User: What is the target, and where does the binder sit on it?

Reply: It is Ava_4800, a UPF0102 protein from Trichormus variabilis. The site spans a helical face and neighbouring loops, mixing hydrophobic and charged side chains. Every structure and binding effect here is a model prediction, not an experimental finding.

User: Here is the target: MSHLNIANLGEDFVAQWLQSTGWMILNRQFSCRWGEIDIIAQHTRNNQESILAFVEVKTRSPGNWDDGGRGAITLKKQAKIERTARIFLAKYPDKAEYICRFDVAIVSYQIISKQDHELSITQESVTSSSVGEYKFQLQEYIPAAFECLID

And here is the starting minibinder, 93 residues long: RRRLFRRFRRILRFLIEELEEDLEEFERNPRNQRIARFIREQAPERARGGNLEALARFVLKAFEVIDKVSREPDDGGSDDEDIEDAFENLARD

Modelled complex:
Amino acid sequence: MSHLNIANLGEDFVAQWLQSTGWMILNRQFSCRWGEIDIIAQHTRNNQESILAFVEVKTRSPGNWDDGGRGAITLKKQAKIERTARIFLAKYPDKAEYICRFDVAIVSYQIISKQDHELSITQESVTSSSVGEYKFQLQEYIPAAFECLID
Amino acid sequence: RRRLFRRFRRILRFLIEELEEDLEEFERNPRNQRIARFIREQAPERARGGNLEALARFVLKAFEVIDKVSREPDDGGSDDEDIEDAFENLARD
Repeated sequence: MSHLNIANLGEDFVAQWLQSTGWMILNRQFSCRWGEIDIIAQHTRNNQESILAFVEVKTRSPGNWDDGGRGAITLKKQAKIERTARIFLAKYPDKAEYICRFDVAIVSYQIISKQDHELSITQESVTSSSVGEYKFQLQEYIPAAFECLID
Repeated sequence: RRRLFRRFRRILRFLIEELEEDLEEFERNPRNQRIARFIREQAPERARGGNLEALARFVLKAFEVIDKVSREPDDGGSDDEDIEDAFENLARD
């Protein structure tokens, strides 16, 4: 139960971080028959440079750092994300020619002690935030974590 | 909007190829052959009009119909209602 909530809270934290750095969240947990994408976000620049990021969020428990590679996503998972992104672009044609990126966000969390629990929800920073019994920290944001084969 | 054509066309080509693979599996059940034939007949008609967005909507809806009909067990005559619902869904743009 609580570990399922942890993954969702980690995604919430990343979405809030993306918004704080200028991204618009278009969708959360977008799914189709081939897969799911945790966050889809858009960053619009002057002069027509819009970027569409398909973001995978990896939430790590305390002390669990050795998973064979920082930000690595299996080829099978990459293919699922790419197929799901194609469905999104077909559903939203106005965005189909944007610059597309596949990003990975790595977050970690700590369990908040009783002494520190009281006001942590109301205090925020760029790279950390407290939610419930947990304090999340953005360990790394990896733009273009794997090649965009859509185009 | 001219840039829309290049990547969007590639995406559509990919989805149509996936749809053809799904239809081959789907029509192995004879009850599904009317739906499969309808899909194969209607997709080119939408492409002929040059409205690639309408084609995309039809293809996405076809995937949904195939998935829904494939999930439901074949339990006799009441399955015909599911088939007729599928036709109504596909015909509605």

The first candidate carries the binder edits R1S and F8L. How does it fare?

Reply: The pair is predicted to be deleterious. In helix 1, F8 lies against target A90, P93 and A96, whereas the smaller leucine reaches only P93. Binder positions 7 and 8 both lose backbone hydrogen bonds to target E97, and a new bond from S1 to E97 apparently cannot compensate. The starting design remains the current lead.

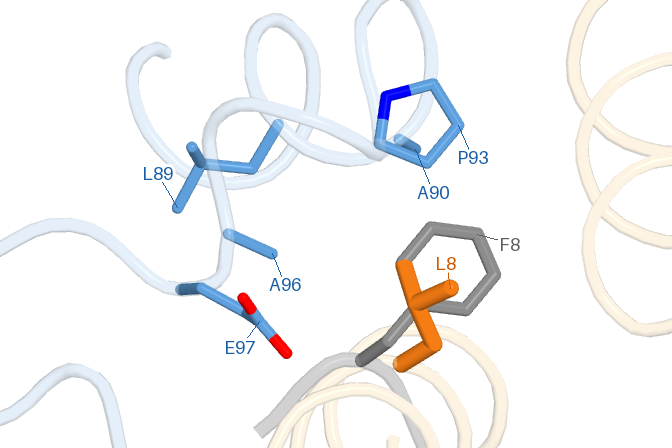
F8L near target A90, P93, A96 and E97, with the old side chain gray, the new one orange and target residues blue. Only one of the repeated predictions is pictured each time, with dashes for its possible hydrogen bonds; the discussion ignores those that don't recur across predictions.

User: What about R6G, D22Y and E53I?

Reply: They are predicted to be neutral, so the lead stays. Binder position 22 trades its salt bridge with target R33 for a hydrogen bond and packing. In helix 3, I53 keeps the contact with target P93 and removes a negative charge near target D94. Position 6 only grazes the target either way.

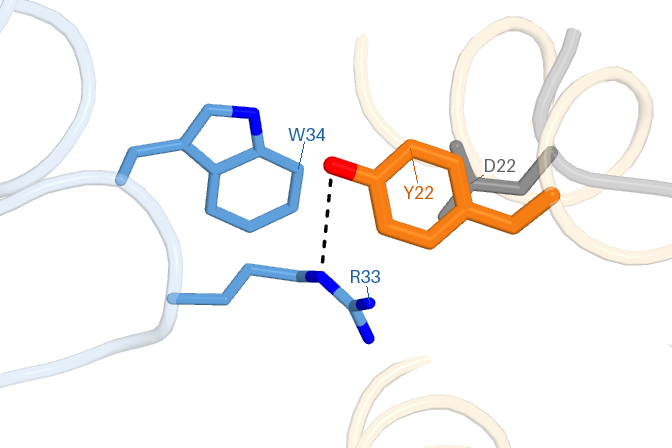
D22Y beside target R33 and W34.

User: And R3Q with L60M?

Reply: The modelled interaction gets weaker. Binder loop residue 3 loses only a faint touch on target E97, and M60 in helix 3 meets the same target I87, A90 and K91 as leucine. The contacts do not explain the drop.

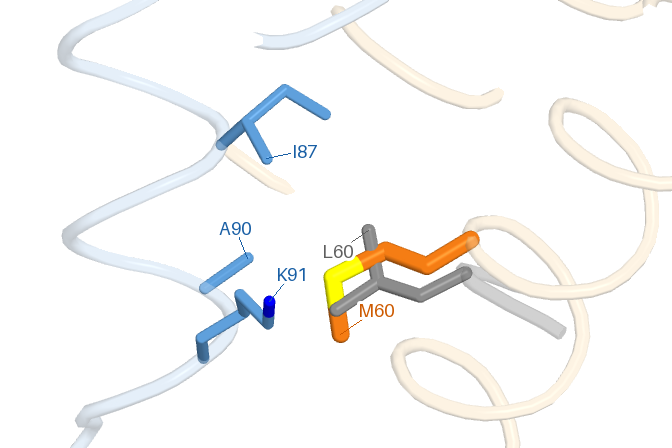
L60M with target I87, A90 and K91.

User: How do L4R and E18L do?

Reply: Together they are predicted to be beneficial, and this candidate becomes the current lead. Binder position 18, in helix 1, gives up a salt bridge with target R83 but still rests on target W34, while binder F14 gains packing on R83. Leucine may suit the tryptophan ring better than a carboxylate does. R4 makes no lasting contact, though neither edit is tested alone.

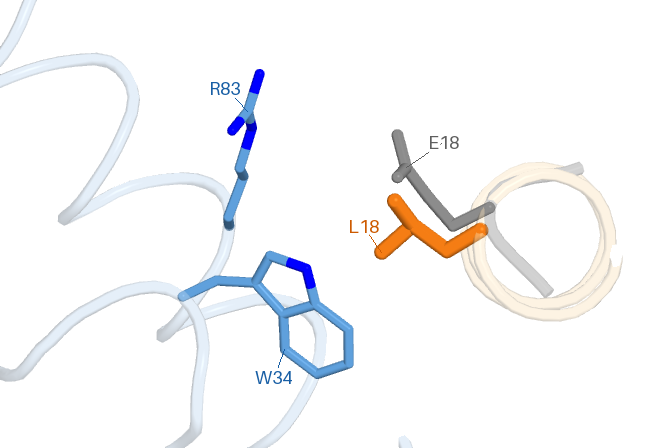
E18L next to target W34 and R83.

User: On that lead, what do R7Q, R10K and D67L do?

Reply: The modelled interaction gets much weaker. Binder R7 hydrogen-bonds to the backbone of target A96 and Y98 and packs against E97, I150 and D151; the shorter, uncharged glutamine merely skims the surface. K10 loses arginine's hydrogen bond to the target D151 backbone, and L67 replaces a salt bridge to target R33 with packing. Polar links are lost at both ends of the site.

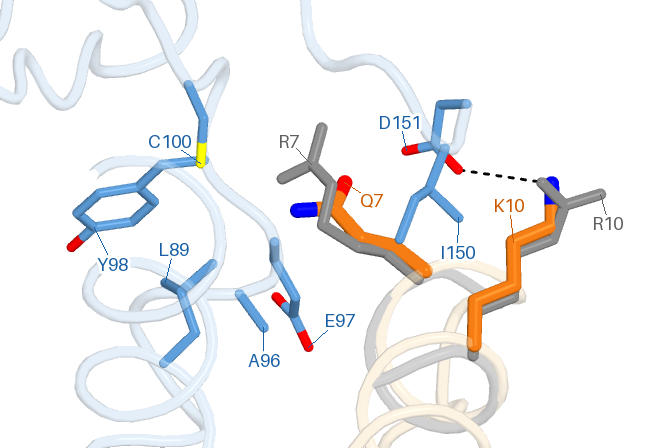
R7Q and R10K near target A96, E97, Y98 and D151.

User: Next come R7Y, L18A and F63E.

Reply: These are predicted to be strongly deleterious, with no reliable bound arrangement to inspect. Binder L18 and F63 both cover target W34 in the lead, so shrinking one and charging the other plausibly strips that cover, while tyrosine cannot reproduce R7's bonding.

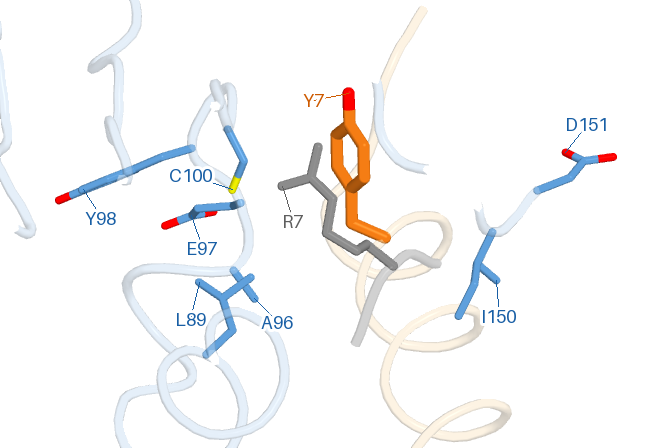
R7Y with target A96, E97, Y98 and D151.

User: What happens with R7E and D22E?

Reply: The modelled interaction weakens sharply. Binder E7 holds no stable contact, perhaps repelled by target E97 and D151, and the binder shifts position. E22 keeps the salt bridge to target R33 and adds a hydrogen bond to W34, without rescuing the candidate.

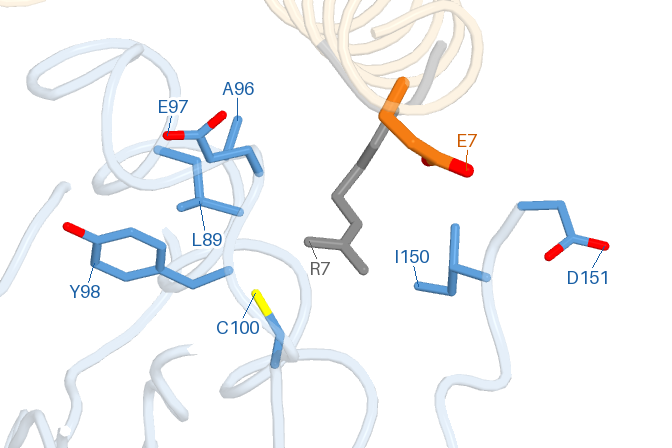
R7E near target E97, Y98 and D151.

User: And R7E paired with F8M?

Reply: That combination is predicted to be deleterious. Binder E7 touches target A96 but makes none of arginine's hydrogen bonds, and M8 keeps target P93 and A96 while losing A90. Binder R3 gains a salt bridge with target E49, which may soften the loss.

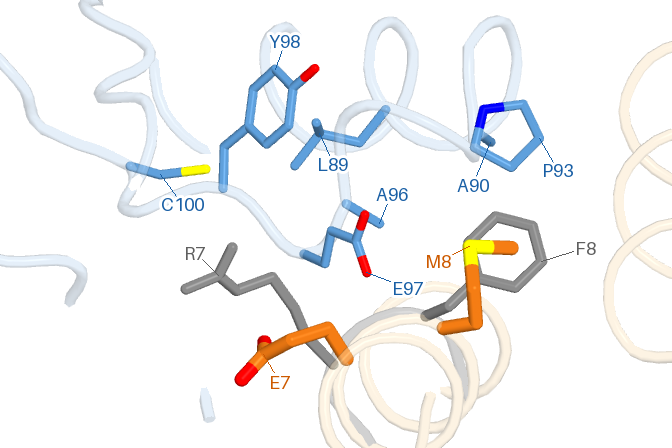
R7E and F8M with target A90, P93, A96 and E97.

User: What of R7K, D22V and L60Q?

Reply: The predicted effect is strongly deleterious. Binder K7 preserves the bonds to the target A96 and Y98 backbone and forms a salt bridge with D151, so the trouble may lie elsewhere. V22 cannot pair with target R33's charge, and polar Q60 swaps packing across I87, A90 and K91 for a hydrogen bond to the I87 backbone.

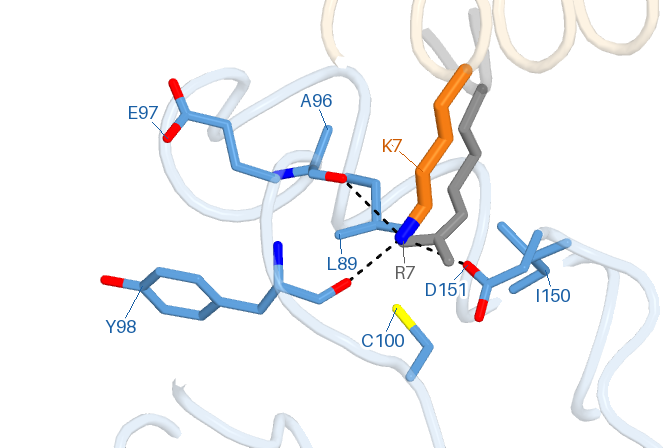
R7K with target A96, Y98 and D151.

User: How about F5I, I11F and F14L?

Reply: They are predicted to be highly deleterious, and no dependable complex emerges. In the lead, binder F5 is peripheral, I11 nestles against target R86, L89 and I150, and F14 lies on R83 and R86. A ring at 11 might crowd that spot, but the edits cannot be separated.

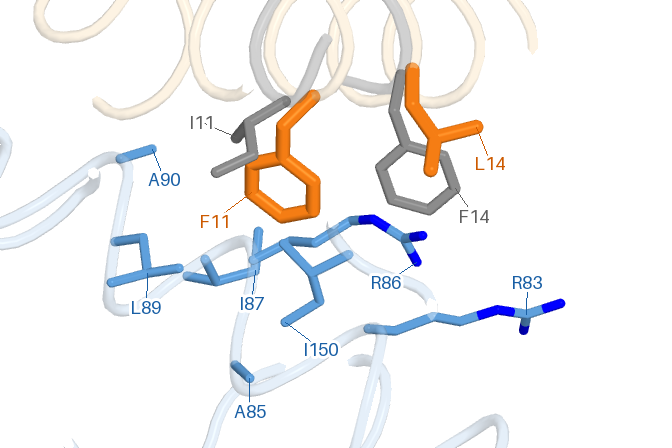
I11F and F14L, laid onto the earlier design's pose, near target R83, R86, L89 and I150.

User: Now F8M, I11L and A56M?

Reply: The modelled interaction is essentially unchanged, and the lead stays. Binder M8 only brushes target A96, and L11 keeps R86 and L89 but loses I150. Gains may offset this: M56 in helix 3 reaches target A90, and binder R3 bonds to target E49 and E97.

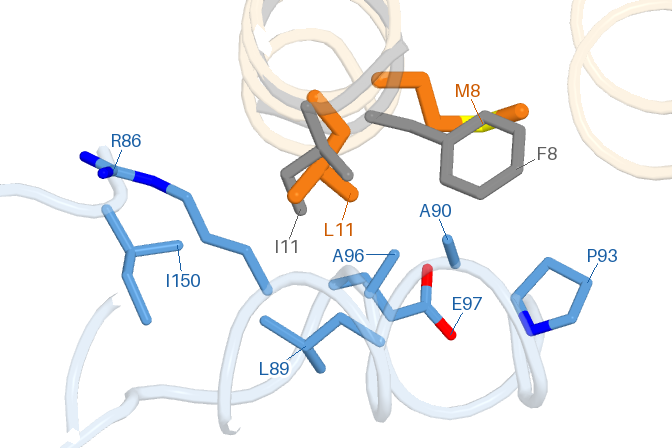
I11L and F8M with target R86, L89, A96 and I150.

User: What do L15R and L60E give?

Reply: A much weaker modelled interaction, with no trustworthy placement of the binder. Both leucines face target I87 and A90 in the lead, L15 loosely and L60 closely. Burying charges against that nonpolar patch is probably costly.

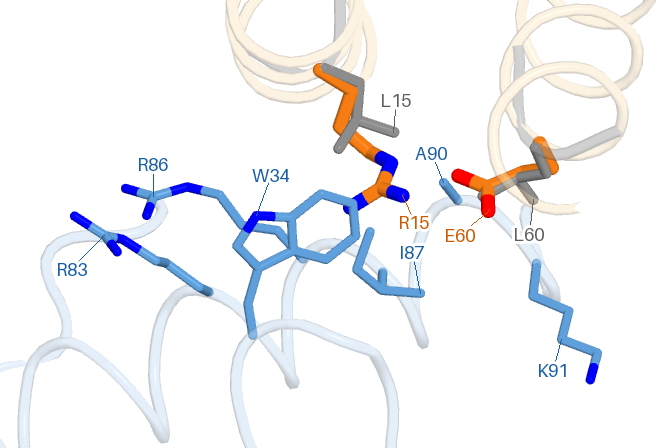
L60E and L15R, laid onto the earlier design's pose, near target I87, A90 and K91.

User: And R3Y, R7K and F8L?

Reply: This set is predicted to be beneficial and becomes the current lead. Binder K7 keeps hydrogen bonds to target E97 and the Y98 backbone, and L8 holds P93, A96 and its own backbone bond to E97. L8 does not reach target A90, but binder A56 now does, and L15 settles onto target R86 and I87. Y3 has no persistent contact. R7K and F8L each appear in weaker candidates too, so their effect seems to depend on the accompanying edits.

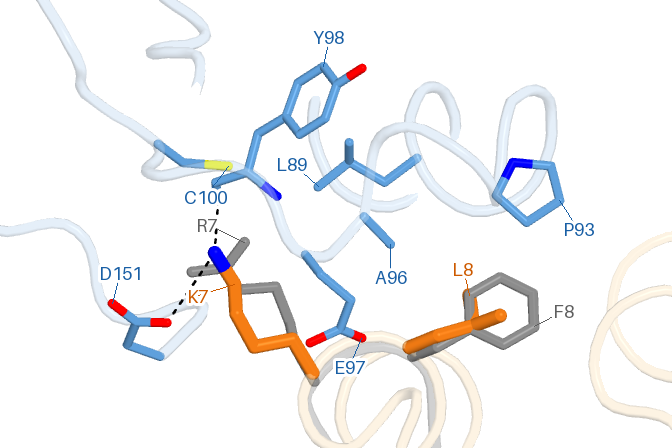
R7K and F8L with target P93, A96, E97, Y98 and D151.

User: From there, what about I11L, L15M and F63N?

Reply: The modelled interaction becomes far weaker. Binder L11 loses target I150, and M15 trades R86 for A90. In helix 3, N63 still touches target W34 but loses I87 and the backbone bond to R33. K7 and L8 also loosen. Since I11L appears in a neutral candidate, the other edits are likelier causes.

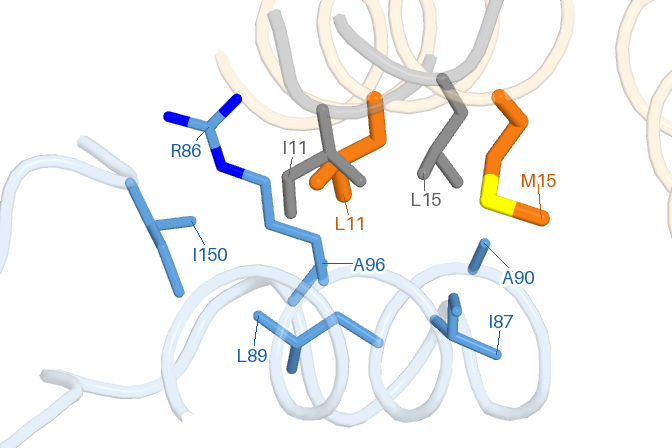
I11L and L15M near target R86, I87, L89, A90 and I150.

User: And F14V with A56G?

Reply: The pair is predicted to be neutral, so the lead stays. Binder V14 keeps target R86 but loses R83, and G56 lets go of A90. Those two lost contacts appear dispensable here.

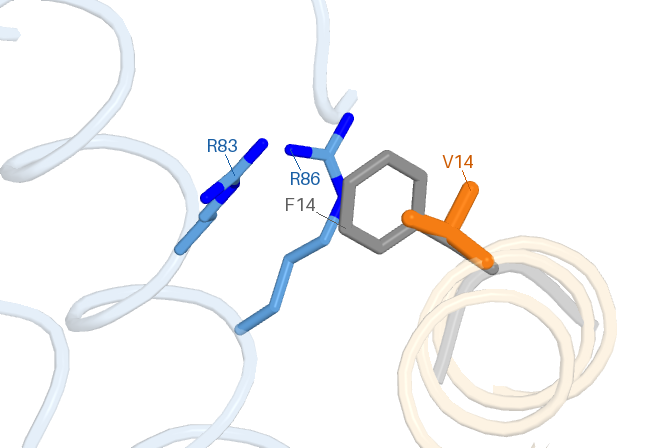
F14V beside target R83 and R86.

User: Which design is best overall?

Reply: The one carrying R3Y, L4R, R7K, F8L and E18L, whose interface is confidently modelled and predicted to be stronger than the starting one: RRYRFRKLRRILRFLIELLEEDLEEFERNPRNQRIARFIREQAPERARGGNLEALARFVLKAFEVIDKVSREPDDGGSDDEDIEDAFENLARD

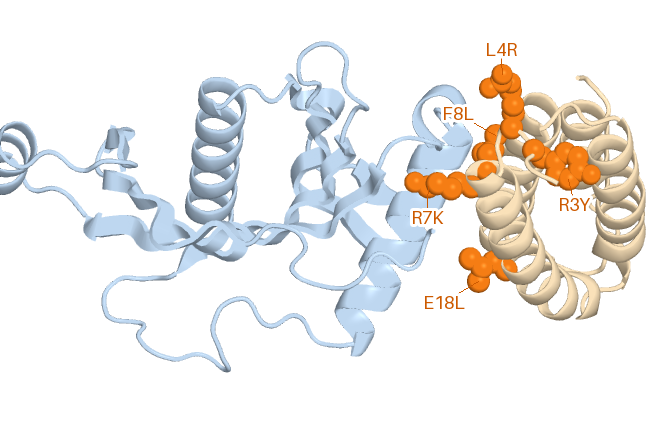
The final complex, with the target pale blue, the binder pale orange and side chains that differ from the start as orange spheres.

User: What does this target want from a binder?

Reply: The predictions favor a long, positive side chain at binder position 7, lysine or arginine, bonding to the target backbone around Y98 near acidic E97 and D151. Binder R10 supports it at D151.

Along the target's helical face, they favor hydrophobic residues: leucine or phenylalanine at binder position 8 against P93 and A96, I11 against R86, L89 and I150, and L15 and L60 around I87. At the other end, binder L18 and F63 cover target W34, and D22 pairs with R33. Binder positions 6, 14, 53 and 56 look more forgiving.

The predictions argue against glutamate, glutamine or tyrosine at 7, charged or polar residues at 15, 60 and 63, and possibly a bulky ring at 11. Because every candidate combines edits, these preferences are inferences from groups of changes.